Editing a minibinder against a DUF982 protein

The starting design is an 83-residue minibinder that rests its second and third helices on a mostly helical face of the target, a DUF982 domain-containing protein from Pseudomonadota.

Starting design: DDLRDELRKLAKKMSREDRKVFIDILINLLKVIAEAEDNGGESDDDADDLIFLLRLLKFIAKKNGAAKFKVFKRLKKMVKKVI

Target: MNDRMFDSPVFIKNGNNFIQEIACLEDALEFLYEWPKPRRTPIYHTAVRACQHAFQSDYPLAFAKSAFEGFARSAKVLEELAVPPAWMTSRNSGHGGKVA

Folding the sequences together gives this model.
């Protein structure tokens, strides 16, 4: 089982002024599986495939993270601040490890 | 189809797992291109999406020593037509 941590978390806008932290493959897959079906674009499917592949094998984690970021940007939910304040984040299982 | 032949040559250089990921991403790239053409062309969001998907495809090809294959010139050209 490979619930590997990203080298830095991906931050997702989750409502006004709230940021969700995606720190590992499990976080990313949970977010993707909850994404509404009518909004599942080709970019979405690419991110799912990349994250699933990295989860099932030692496929490069950076590839999966990059694919998830591309999805988040396309869906306009990517927070591009380097480190959001802690009060803005909604925590999942993985903390945002070292951002830098 | 010329593109199909180029893709076959590239696929021979890839591991089985990398081929599966590459083909899935390629299919999605082609879908985004087709959608951009159908919508009358350019959106900044579509351009970012297309460039990103190409980068992912080249990542996999580079992993397999195939980043300089002719197919990438073809794909880049197709992307430029809709940006």
């Amino acid at each position: 089982m490979n619930d590997r941590m990203f080298d830095s978390p991906v931050f997702i806008k989750n409502g006004n002024n709230f940021i969700q932290e995606i720190a590992c493959l499990e976080d990313a897959l949970e977010f993707l599986y909850e994404w509404p079906k009518p909004r599942r674009t080709p970019i979405y499917h690419t991110a799912v495939r990349a994250c699933q592949h990295a989860f099932q094998s030692d496929y490069p984690l950076a590839f999966a993270k990059s694919a998830f970021e591309g999805f988040a940007r396309s869906a306009k939910v990517l927070e591009e601040l380097a480190v959001p304040p802690a009060w803005m984040t909604s925590r999942n299982s993985g903390h945002g490890g070292k951002v830098a | 189809d010329d593109l199909r032949d180029e893709l076959r040559k590239l696929a021979k250089k890839m591991s089985r797992e990398d081929r599966k990921v590459f083909i899935d991403i390629l299919i999605n790239l082609l879908k985004v291109i087709a959608e951009a053409e159908d919508n009358g062309g350019e959106s900044d969001d579509d351009a970012d999406d297309l460039i990103f998907l190409l980068r992912l495809l080249k990542f996999i090809a580079k992993k397999n020593g195939a980043a300089k294959f002719k197919v990438f010139k073809r794909l880049k050209k197709m992307v430029k037509k809709v940006i």

All structures and changes in binding here come from computation, not experiment. Binder residues V21, I25, L56, F59 and I60 surround the target's F63, while binder D18, D24, N28 and D49 make polar contacts with target Y59, R49, T46 and S74, respectively. Each trial edits the best design so far and is compared with it.

1. What comes of L to I at position 53 and L to F at position 56? Prediction: The variant scores below the starting design. Both leucines lie in helix 3, L53 against target I43 and T46, and L56 against target F63 and A67. The variant cannot be placed reliably, so a poor fit of the new shapes is only an inference.

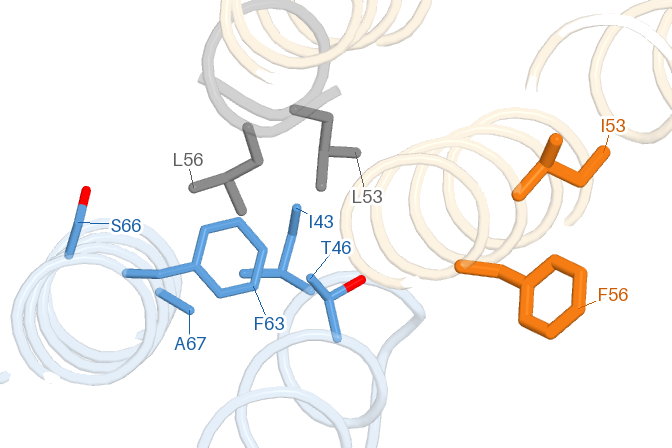
L to I at position 53 and L to F at position 56, overlaid on the earlier pose near target I43, T46 and F63, with old side chains gray, new ones orange and target residues blue. Dashes in these pictures mark polar contacts in a single prediction; the discussion ignores those that don't recur across predictions.

2. How about I to V at position 60 and K to F at position 63? Prediction: This is a poorer predicted binder. Binder I60 touches target F63, and binder K63 lies along target Y59 and P60. Valine may fall short or the ring may fit badly, but the new pose is uncertain.

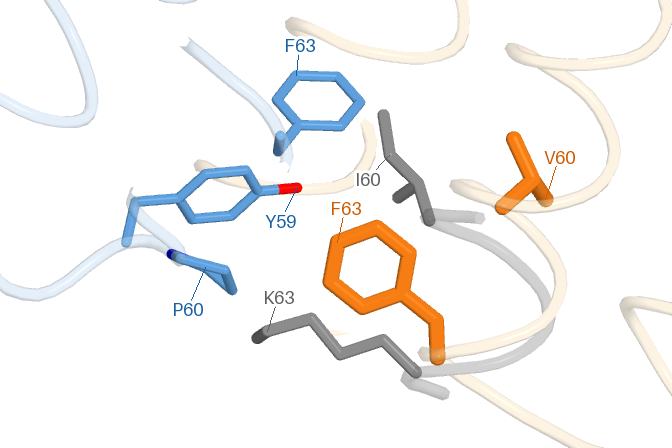
I to V at position 60 and K to F at position 63, overlaid on the earlier pose near target Y59, P60 and F63.

3. What follows from V to F at position 21 and L to F at position 56? Prediction: Binding is less likely, by the model. The original residues reach target F63 from different helices. Two added rings could crowd it, though no dependable structure shows this.

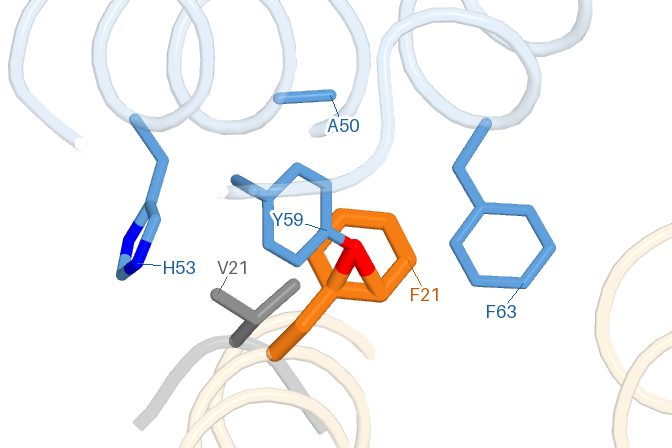
V to F at position 21, beside target H53, Y59 and F63.

4. What about N to V at position 28 and K to I at position 63? Prediction: The pair scores below the starting design. In helix 2, N28 hydrogen-bonds to target T46 and the backbone of target P42, which a valine side chain cannot do. With the pose unresolved, the isoleucine could equally be responsible.

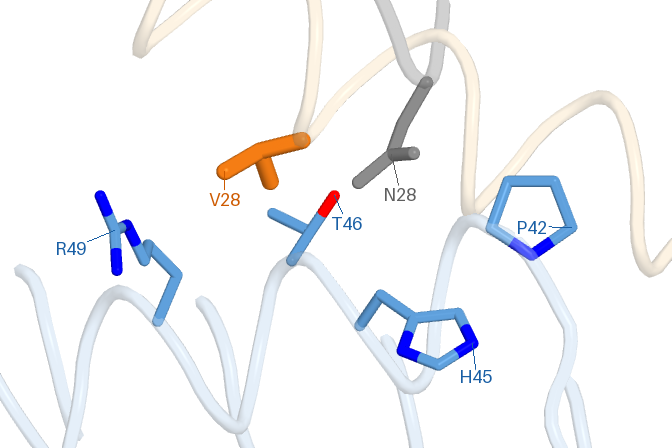
N to V at position 28, overlaid on the earlier pose near target P42 and T46.

5. How do F to Y at position 52 and I to N at position 60 fare? Prediction: They give a poorer predicted binder. Binder F52 covers target S66, A67 and G70, and binder I60 meets target F63. Both edits add polarity, perhaps unwelcome beside the target's ring, but the new contacts are unknown.

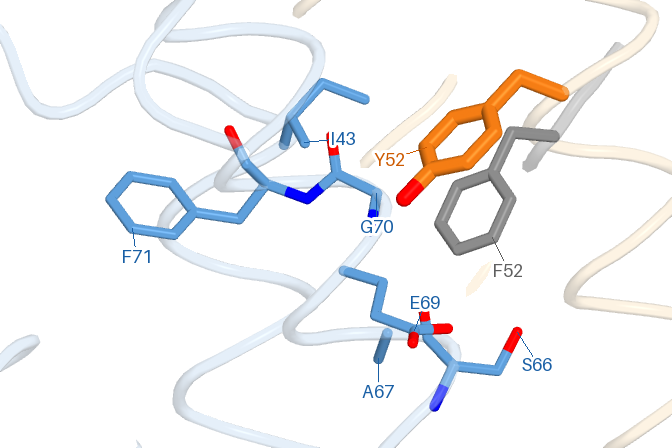
F to Y at position 52, overlaid on the earlier pose near target S66, A67 and G70.

6. What happens with V to S at position 21 and K to L at position 63? Prediction: The model rates this design less likely to bind. Binder V21 sits against target H53 and F63, and a small, polar serine probably covers those rings less well. No clear pose emerges to test that or the leucine's part.

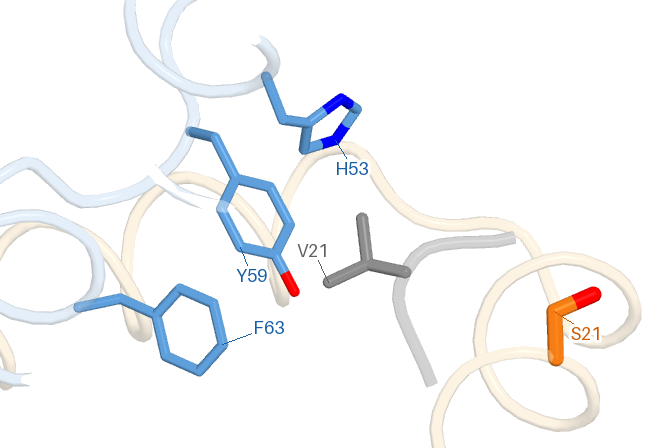
V to S at position 21, overlaid on the earlier pose near target H53 and F63.

7. What comes of N to D at position 28 and D to Q at position 45? Prediction: The variant scores far above the starting design, and both edits are carried forward. Binder D28 loses the hydrogen bond to the target's P42 backbone, keeps the one to T46 and gains a salt bridge with R49, which binder D24 also engages. In helix 3, Q45 trades a salt bridge with target K76 for hydrogen bonds to target S74 and K76. Either the second acid beside the arginine or glutamine's longer reach could explain the gain.

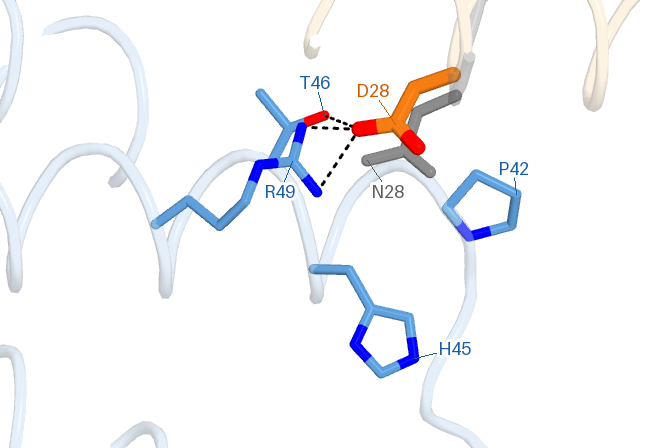
N to D at position 28, with target P42, T46 and R49.

8. How about L to F at position 56 and K to R at position 63? Prediction: This scores far below the best design so far. Binder L56 nestles among target F63, S66 and A67, while binder K63 touches target P60. The variant has no trustworthy pose. Every design with F56 has lost ground, suggesting limited room, though that edit never appears alone.

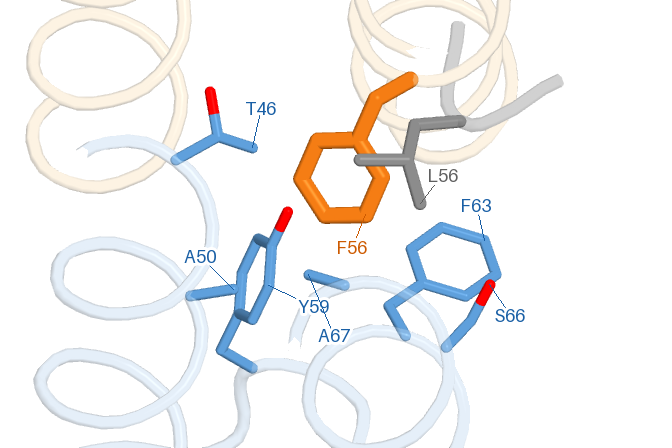
L to F at position 56, among target F63, S66 and A67.

9. What follows from S to K at position 43 and F to Q at position 52? Prediction: The result is a better predicted binder, and both edits stay. Binder Q52 still touches target I43 and G70, and adds hydrogen bonds to the side chain and backbone of target S66. An amide seems to suit this partly polar patch. Binder position 43 makes no lasting contact before or after, but its new charge might contribute.

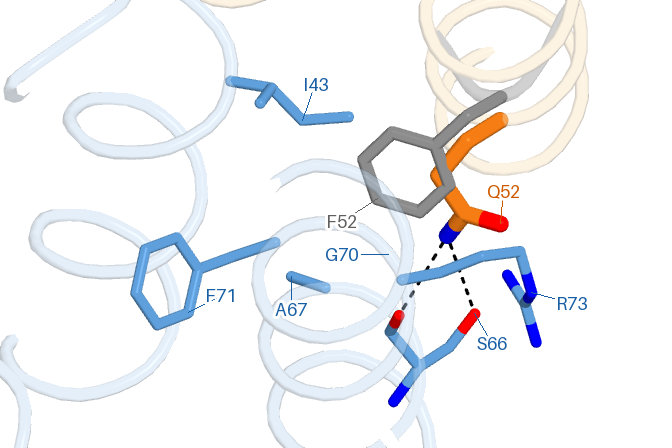
F to Q at position 52, near target I43, S66 and G70.

10. What about I to A at position 25 and Q to Y at position 45? Prediction: By the model, binding is far less likely. Binder I25 rests on target T46 and F63, and binder Q45 hydrogen-bonds to target S74. Alanine may leave a cavity and tyrosine may disrupt those bonds, but the variant's placement is uncertain.

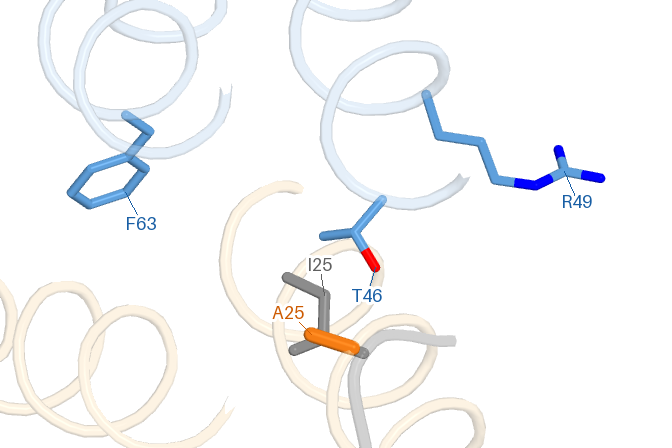
I to A at position 25, near target T46 and F63.

11. How do V to A at position 32 and D to S at position 48 fare? Prediction: They make a far poorer predicted binder. Binder A32 loses valine's contact with target P42, and binder S48, replacing an aspartate with no steady partner, only grazes target R73. Binder D18 and D24 also lose some contact with target Y59 and R49, so helix 2 may sit less snugly.

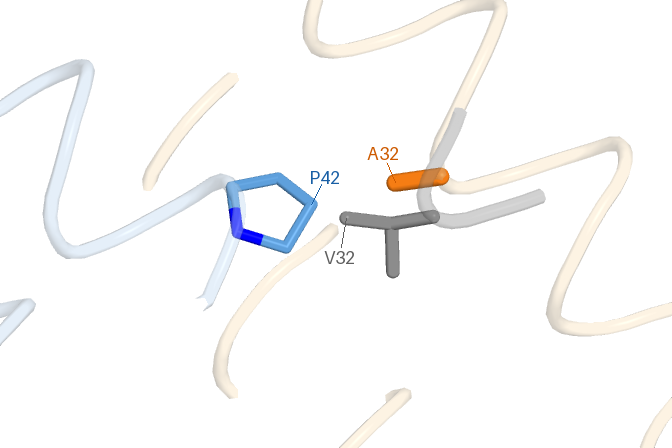
V to A at position 32, beside target P42.

12. What happens with E to L at position 35 and L to I at position 53? Prediction: The design scores below the best so far. Binder L35 meets target P42 more fully than glutamate does, and the edit at 53 shifts contact from target T46 to I43. Binder Q52 gains a hydrogen bond to target R73 but loses one to the target's S66 backbone, and binder D24 loses its salt bridge. Those losses may outweigh the gains.

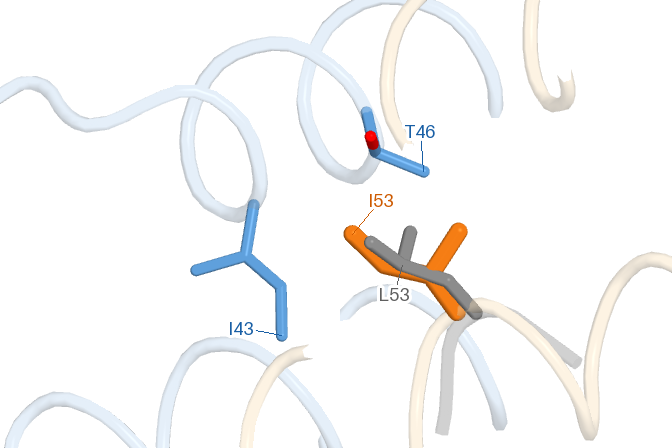
L to I at position 53, beside target I43 and T46.

13. What comes of V to F at position 21 and K to E at position 31? Prediction: The variant is less likely to bind, by the model. Binder F21 extends valine's contacts to target R49 and A50, and binder E31 settles against target P42, which lysine only brushes. However, binder D24 loses its salt bridge with target R49, and binder F59 leaves target P60 and A62. The added bulk may disturb the wider fit.

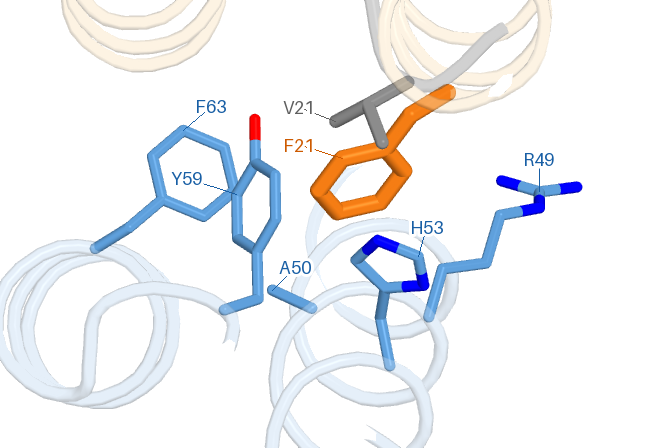
V to F at position 21, among target R49, A50, H53 and F63.

14. How about I to F at position 25 and L to N at position 53? Prediction: This is a far poorer predicted binder. Both original side chains lie against target T46, with binder I25 also reaching target F63. A ring may be too large here and an amide too polar, though there is no reliable pose to check.

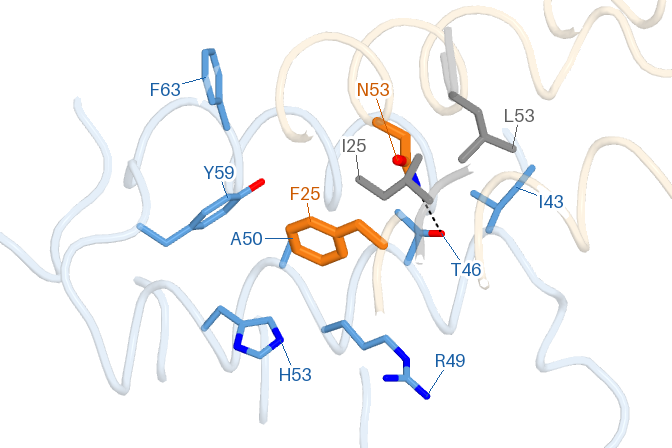
I to F at position 25 and L to N at position 53, near target I43, T46 and F63.

15. What follows from D to E at position 24 and Q to N at position 52? Prediction: The pair scores below the best design so far. Binder E24 keeps the salt bridge with target R49 but loses its own backbone's hydrogen bond to it. The shorter N52 bonds to target R73 instead of S66 and leaves target I43, while binder E17 loses target H53. Length appears to matter even when the chemistry is conserved.

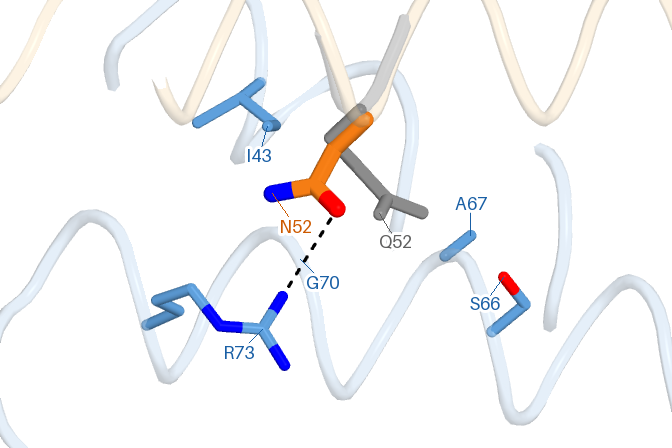
Q to N at position 52, near target S66, G70 and R73.

16. What about V to Y at position 21 and R to Q at position 55? Prediction: The model makes binding far less likely. Binder R55 sits near the similarly charged target R73, so glutamine should ease repulsion. Tyrosine may overfill valine's place among target H53, Y59 and F63, but without a credible pose the cause stays open.

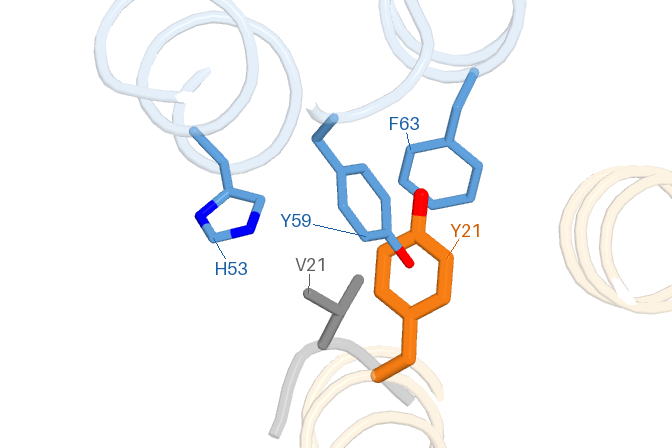
V to Y at position 21, overlaid on the earlier pose near target H53, Y59 and F63.

17. How do D to P at position 24 and F to L at position 59 fare? Prediction: They yield a poorer predicted binder. Proline still touches target R49 but forfeits the salt bridge and backbone hydrogen bond, and may strain helix 2. Binder L59 keeps target F63 but misses target P60 and A62, which the larger ring reaches.

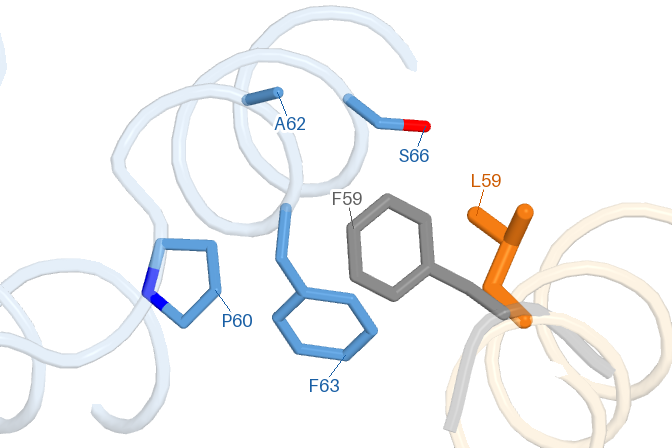
F to L at position 59, near target P60, A62 and F63.

The best design overall comes from trial 9 and is a far better predicted binder than the start. It carries N to D at position 28, S to K at position 43, D to Q at position 45 and F to Q at position 52.

Final design: DDLRDELRKLAKKMSREDRKVFIDILIDLLKVIAEAEDNGGEKDQDADDLIQLLRLLKFIAKKNGAAKFKVFKRLKKMVKKVI

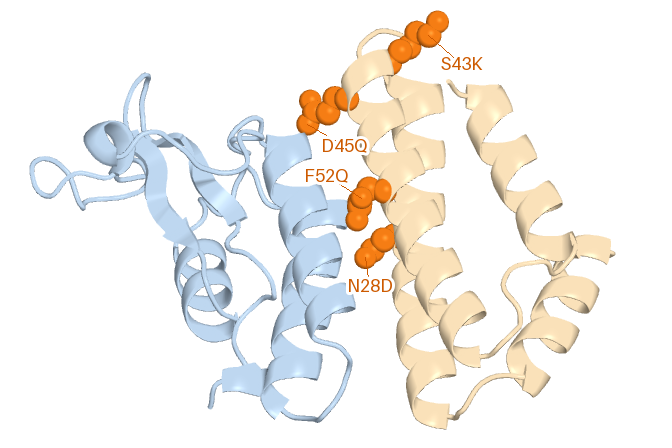
The final complex, with the target pale blue, the binder pale orange and side chains that differ from the start as orange spheres.

What does this target want from a binder? Because the edits come in pairs, lessons about single positions are inferences. The predictions favor medium-sized aliphatic side chains at binder positions 21, 25, 53, 56 and 60, covering target F63 and T46, with phenylalanine at binder position 59 and valine at 32 against target P42. Around this core, they favor aspartates at binder positions 24 and 28 for target R49, and glutamines at 45 and 52 for target S74 and S66.

Designs score lower when they put aromatic rings at binder positions 21, 25 or 56, make the hydrophobic contacts smaller or more polar around target F63, or lose the salt bridge from binder D24. The predictions favor preserving that snug core and building polar contacts around its edge.